Q: What is the target, and where does the binder sit?

A: It is an HK97 gp10 family phage protein from Peptostreptococcaceae. The site combines an exposed strand edge with largely hydrophobic surfaces on neighboring helices. All structures and binding effects described here are computed predictions, not laboratory measurements.

Q: The target sequence is: MSLECNFSDLINKLVNMEKKVKKEIADKALDKGADIILQGQKNNAPVDTGRLKNSLVKGDKKGTGEKREINIGLIKADRDVARYGYVQEHGTSSMNGKKWIKNAWESNKQQANEAIKESIMEDLLK

The starting 64-residue minibinder is: NEKELVKIKNVIGEAIKKDGDDEYDDEFKKKGKKKSKPKLKYTITLDIDELIKKLIKLLKKLKN

A model of the two together, with the target as the first chain:
């Protein structure tokens, strides 16, 4: 986009943007970031029968008006799957924890952040 | 120009908050707790209204 696509038109668009449109832009951006985090979690999940990997999900987008949020992880998993995932994350007296979900977050959070920024820039500035 | 795009991108980044959460610890260790949902999750939060306010302020400055 050229810089000469003037700032006054952009300011007017932002000032006049409907709440529904703002919510949709935010939710779209959150989805893009969450997809990257979710894929990282799935890639790092300890291998078993595949139940842990298949139990990783994006939660529903939620929030109160101006704030939108999304959860990523073992949100509604069966208790035995969640227990396995927790034990693998934190370990036991006889096993060191793998920190698989923490490491997935740390490895992918910058990429997720950039994807969110790019989605917002595309929708707000174009 | 690129300087203005970087400033815009930085404003957008300030609106993004990222938190981790592993609240499942108590259920596994204590056994016999009430029905608590197992959670091992991370959260991304975006305040779109605050982002737009900051962006409008920035654009007005760039416009001169």
């Amino acid at each position: 986009m050229s810089l000469e696509c003037n700032f006054s038109d952009l300011i007017n668009k932002l000032v006049n943007m409907e709440k529904k449109v703002k919510k949709e832009i935010a939710d779209k951006a959150l989805d893009k970031g969450a997809d990257i985090i979710l894929q990282g979690q799935k890639n790092n999940a300890p291998v078993d029968t595949g139940r842990l990997k298949n139990s990783l999900v994006k939660g529903d987008k939620k929030g109160t008006g101006e704030k939108r949020e999304i959860n990523i992880g073992l949100i509604k998993a069966d208790r035995d799957v969640a227990r396995y995932g927790y034990v693998q994350e934190h370990g036991t007296s006889s096993m060191n924890g793998k920190k698989w979900i923490k490491n997935a977050w740390e490895s992918n959070k910058q990429q997720a952040n950039e994807a969110i920024k790019e989605s917002i820039m595309e929708d707000l500035l174009k | 120009n690129e300087k203005e795009l970087v400033k815009i991108k930085n404003v957008i980044g300030e609106a993004i908050k990222k938190d981790g959460d592993d609240e499942y610890d108590d259920e596994f260790k204590k056994k016999g707790k009430k029905k608590s949902k197992p959670k091992l999750k991370y959260t991304i939060t975006l305040d779109i209204d605050e982002l737009i306010k900051k962006l409008i302020k920035l654009l007005k400055k760039l416009k001169n």

How do they fit together?

A: The binder's second strand pairs with the target backbone from R68 to L74. Its first helix lies against target K117, I120 and M121, and its third covers target F7, I11 and L14. This design is the reference until a better one replaces it.

Q: What does D22->E/L55->I do?

A: Predicted binding is unchanged. In the binder's first strand, D22 hydrogen bonds to target H90, whereas E22 sits near the like charge of target E89. In the third helix, either side chain at 55 meets target L14. The reference stays.

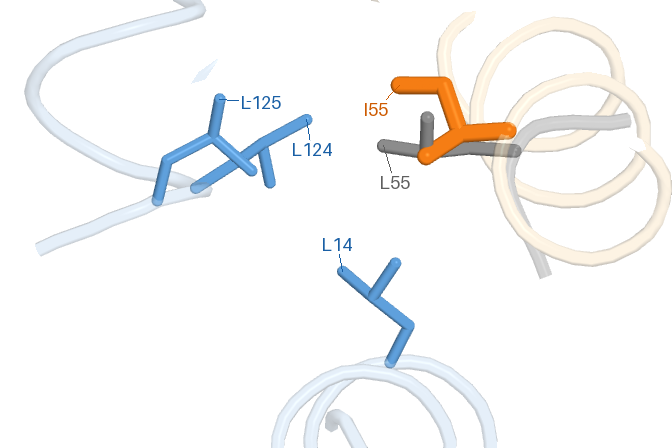
L55->I near target L14, L124 and L125, with the old side chain gray, the new one orange and target residues blue. The close-ups each come from a single predicted structure, whose polar contacts are dashed; the text goes by what most predictions agree on, which may be fewer bonds.

Q: And K9->L/E27->R?

A: It performs about the same in silico and is set aside. First-helix position 9 loses its salt bridge to target E114 but stays against K117, while second-helix position 27 loses its bridge to target R79. Neither charge pair seems essential here.

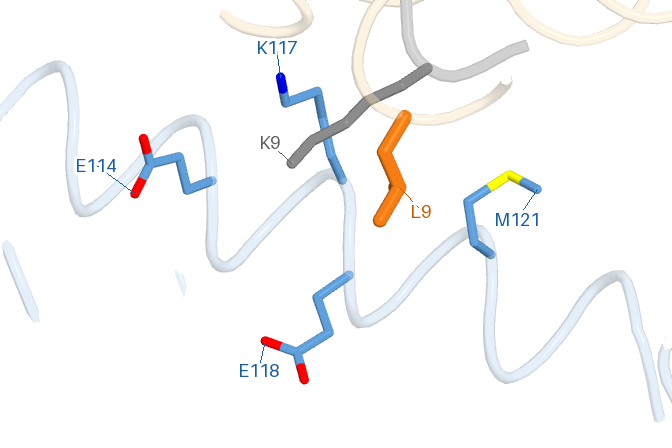
K9->L beside target E114, K117, E118 and M121.

Q: What about N1->V/K35->Q?

A: The pair is computed to be neutral, so the reference holds. Both are loop positions: binder N1 only grazes target L3, and K35 and both replacements make no lasting contact.

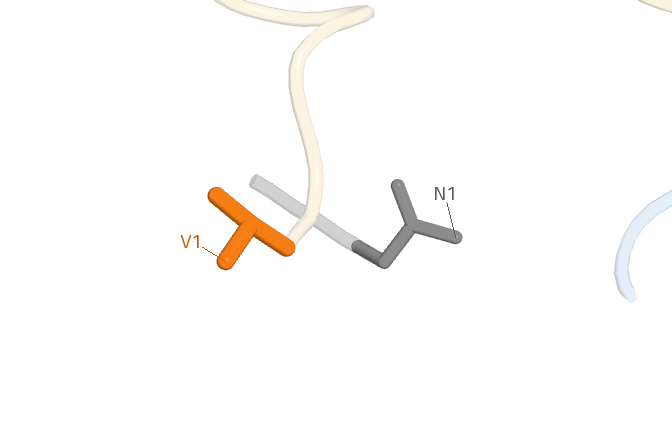
N1->V, with the old binder overlaid on the new pose and no target residue near enough to draw.

Q: How does I8->M/D22->E fare?

A: It is a better predicted binder and becomes the reference. In the first helix, I8 touches target L125, while the longer, flexible M8 rests against target M121. Binder position 22 loses its hydrogen bond to target H90. Since D22->E brings no gain in its earlier pairing, methionine is the likelier contributor, though it is not tested alone.

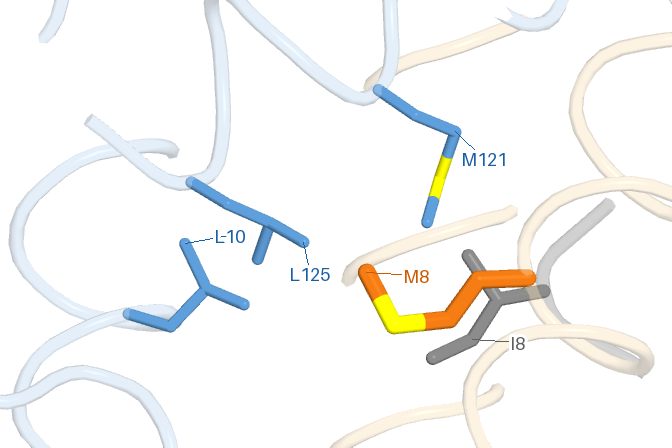
I8->M among target L10, M121 and L125.

Q: What happens with Y42->T/L46->I?

A: Predicted binding is improved, and both mutations carry forward. These second-strand positions keep their backbone hydrogen bonds to target I72 and R68. T42 gives up tyrosine's contacts with target I101, K102 and W105, and I46 keeps target L30 but loses A26 and I120. The contacts do not explain the gain. Both new residues are beta-branched, which may favor the strand conformation.

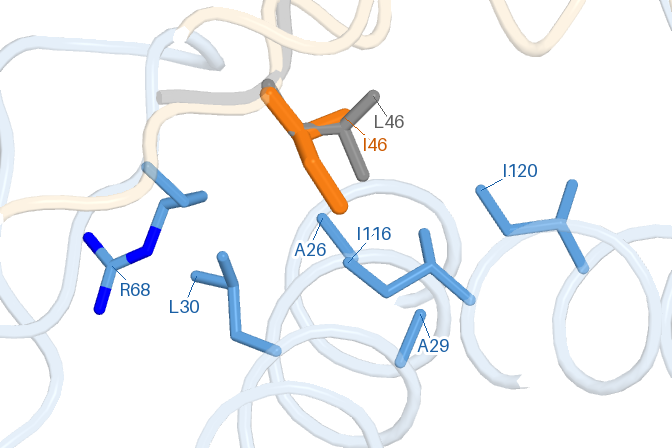
L46->I near target A26, L30, R68 and I120.

Q: And K18->I/T42->V?

A: By the model, it is about as likely to bind as the reference, which stays. First-strand I18 reaches target A112 and N113, and binder V42 meets target I37 and W105. Meanwhile binder L40 and I44 lose target W100 and W105 respectively, perhaps offsetting that packing.

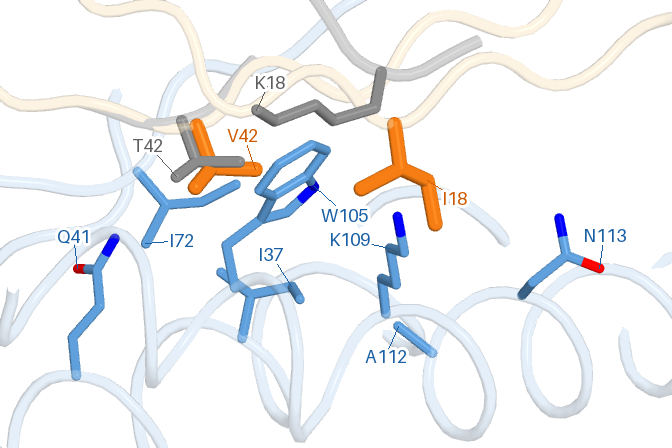
T42->V and K18->I with target I37, W105, A112 and N113.

Q: What comes of T42->H/I46->W?

A: It is a far poorer predicted binder and is dropped. Strand pairing survives, with H42 against target I101 and W105, and W46 against target A26, L30 and I120. Elsewhere, binder K9 loses target E114 and binder K18 loses target W105. The local contacts hardly explain so large a fall, but tryptophan may be too bulky, and both positions lose beta-branching.

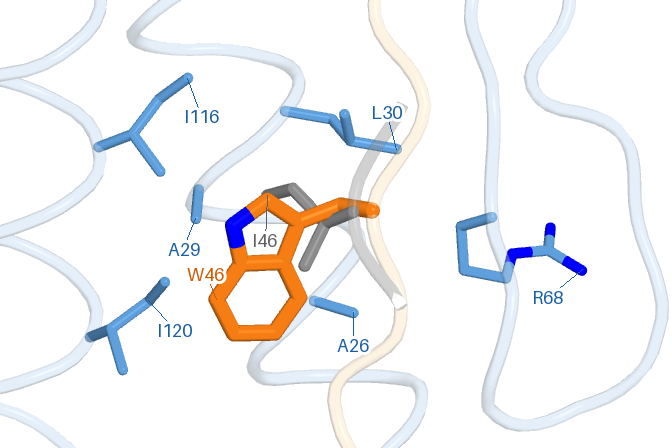
I46->W among target A26, A29, L30, I116 and I120.

Q: How about K18->I/K35->N?

A: This design outperforms the reference in silico and replaces it. Binder K18 simply leans on target W105. I18 makes a backbone hydrogen bond with that residue and contacts target K109, A112 and N113, a helical surface that may suit a compact nonpolar group. Loop residue N35 only brushes target R79 and R83, but its neighbors K34 and K37 gain hydrogen bonds to the target. Because K18->I gives no gain alongside T42->V, the loop may matter too.

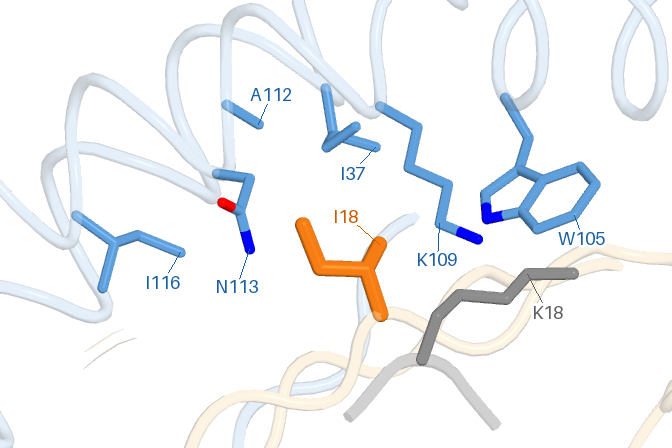
K18->I beside target W105, K109, A112 and N113.

Q: What does I12->Q/G13->E do?

A: Predicted binding is sharply reduced, and the reference stands. In the first helix, I12 nestles against target K117, I120 and M121. Q12 hydrogen bonds to the K117 backbone but loses I120, while binder position 13 remains marginal. Binder M8 also loses target M121, and K9 its salt bridges. A polar group on this hydrophobic patch plausibly unsettles the helix.

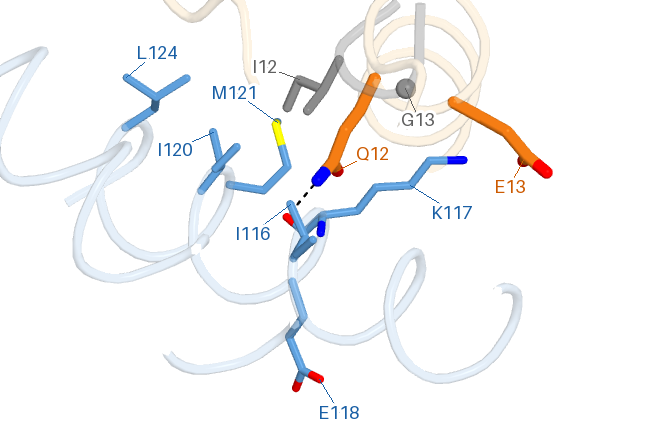
I12->Q and G13->E facing target K117, I120 and M121.

Q: And P38->L/I46->T?

A: It is computed to be strongly unfavorable and is discarded. In the current reference, binder I46 contacts target A29, L30, I116 and I120; threonine keeps only L30 and the backbone pairing. Beta-branching alone thus seems insufficient in this nonpolar pocket. However, binder loop position 38 also loses target Y86, and nearby K34 and K37 lose contacts, so the cost may be shared.

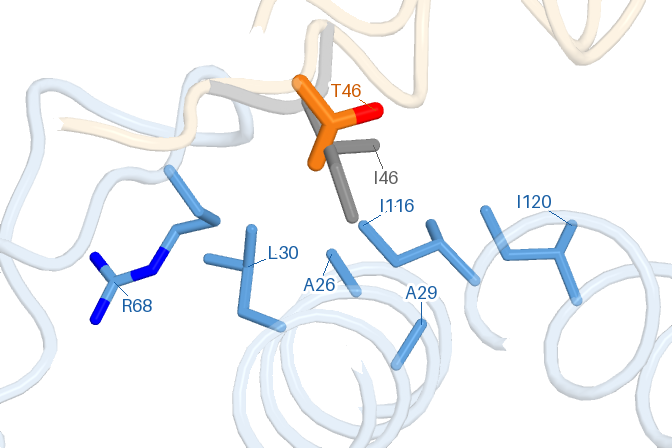
I46->T among target A29, L30, I116 and I120.

Q: What about L5->E/K9->L?

A: It underperforms in silico and is not kept. First-helix L5 lies against target L3 and M121, whereas charged E5 scarcely reaches M121. Binder L9 touches target K117 and M121 but cannot bridge to E114 and E118. K9->L is tolerated in an earlier design, which points tentatively to the loss of hydrophobic L5.

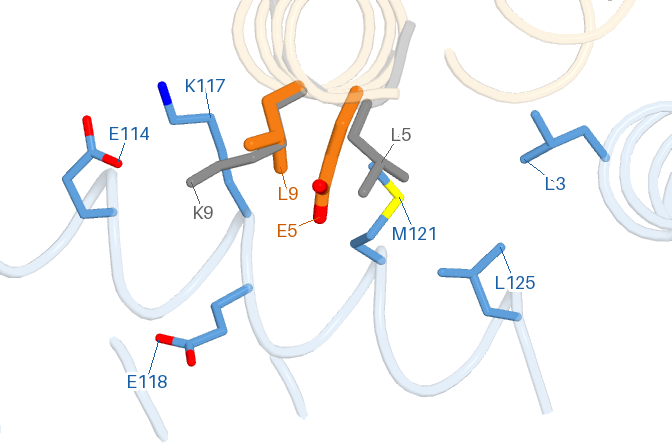
K9->L and L5->E near target L3, E114, E118 and M121.

Q: How does T45->E/I52->V compare?

A: Predicted binding is essentially unchanged, as is the reference. On the second strand, E45 loses target K67 and stays against E69 despite their like charges. In the third helix, the smaller V52 preserves the contacts with target L14 and K22.

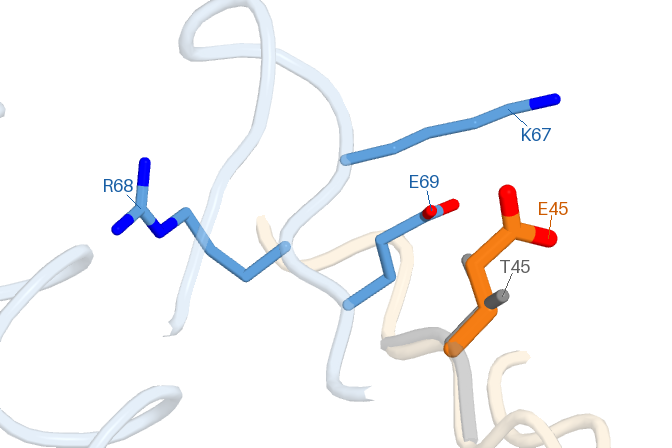
T45->E alongside target K67, R68 and E69.

Q: And I12->K/K41->Y?

A: The model makes it much less likely to bind, so neither mutation is kept. Binder K12 leaves the patch at target K117, I120 and M121, and second-strand Y41 retains target N71 but loses I75. The binder shifts, and its first helix sheds other contacts. As with glutamine, losing the hydrophobe at 12 is the probable cause, though neither design isolates it.

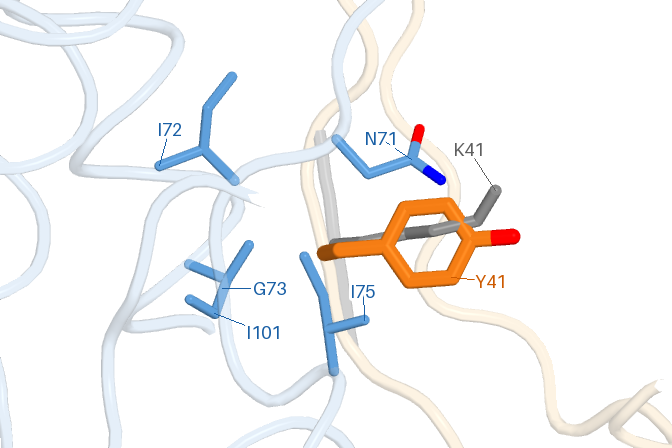
K41->Y near target N71, G73 and I75.

Q: What happens with G20->L/S36->G?

A: The pair is computed to be favorable and gives a new reference. First-strand G20 has no side chain and hardly meets target W105, whereas leucine reaches I101, K102 and W105, the surface binder Y42 covers in the starting design. Loop position 36 keeps its backbone hydrogen bond to target R83, so added hydrophobic packing is the more evident explanation.

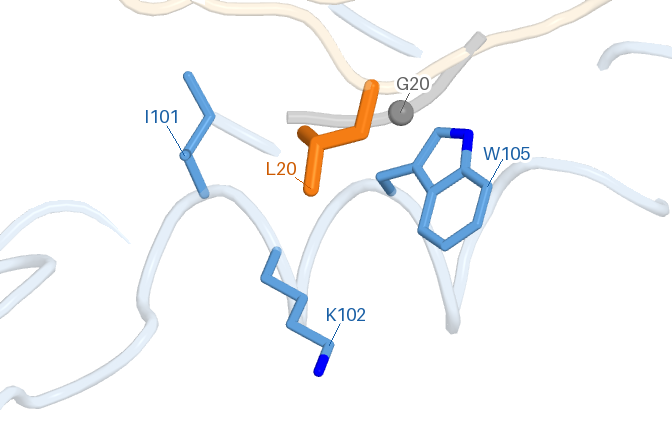
G20->L against target I101, K102 and W105.

Q: What about K41->R/T42->V?

A: It is an equally good predicted binder, and the reference stays. Binder R41 keeps target N71 but loses I75. V42 matches threonine's contacts with target I37, W105 and I72, suggesting that shape matters more here than the hydroxyl.

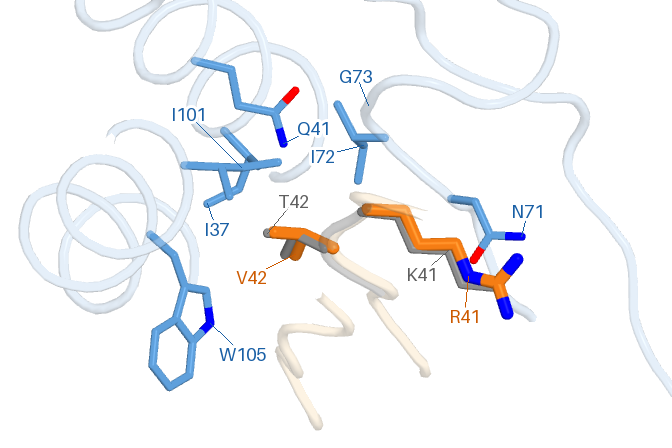
T42->V and K41->R with target I37, N71, I72 and W105.

Q: And I18->G/T45->K?

A: Predicted binding is reduced, so both are left out. Glycine at binder position 18 gives up target K109, A112 and N113, and nearby L20 loses target W105. Binder K45 keeps target E69 but not K67. Since position 45 tolerates glutamate, the missing side chain and added flexibility at 18 seem the likelier cause.

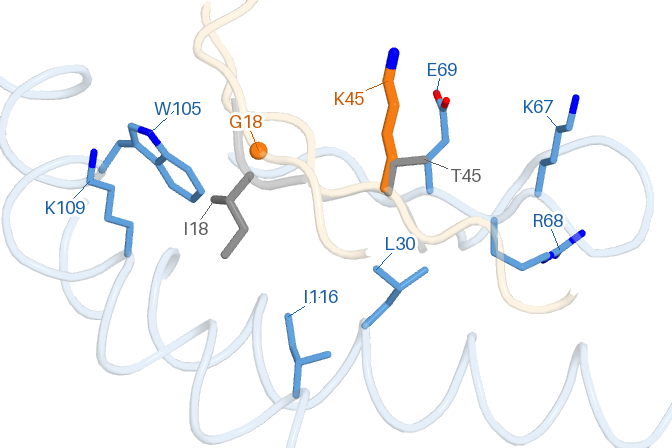
I18->G and T45->K with target K67, E69, W105 and K109.

Q: Which design is best overall?

A: The one carrying I8->M/K18->I/G20->L/D22->E/K35->N/S36->G/Y42->T/L46->I, a far better predicted binder than the start, with a confidently modelled interface.

Its sequence is: NEKELVKMKNVIGEAIKIDLDEEYDDEFKKKGKKNGKPKLKTTITIDIDELIKKLIKLLKKLKN

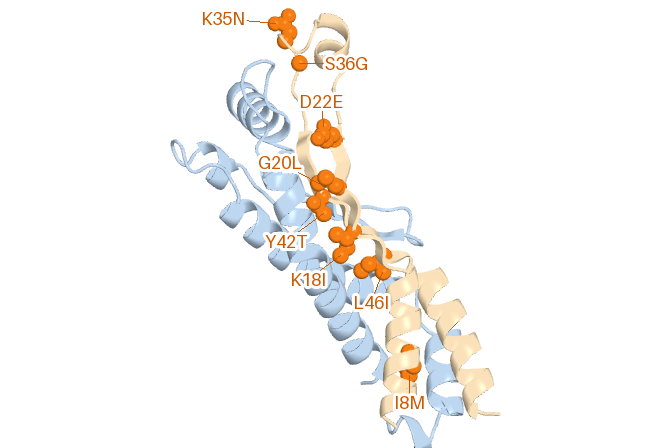
The whole final complex, with the target pale blue, the binder pale orange and side chains that differ from the start as orange spheres.

Q: What does this target want from a binder?

A: The predictions favor a paired strand at binder positions 40 to 46, with hydrophobic L40, I44 and I46 and a small beta-branched threonine or valine at 42. They favor nonpolar side chains at binder 5, 8 and 12 around target M121, and aliphatic ones at 18 and 20 around target W105. The binder's loop adds backbone hydrogen bonds near target R79 and R83, and its third helix offers a hydrophobic face that tolerates conservative changes at 52 and 55.

Individual salt bridges appear less important than this packing. With the caution that every mutation comes paired, the predictions argue against polar or charged residues at binder 5 and 12, glycine at 18, and either a very bulky or a small polar side chain at 46.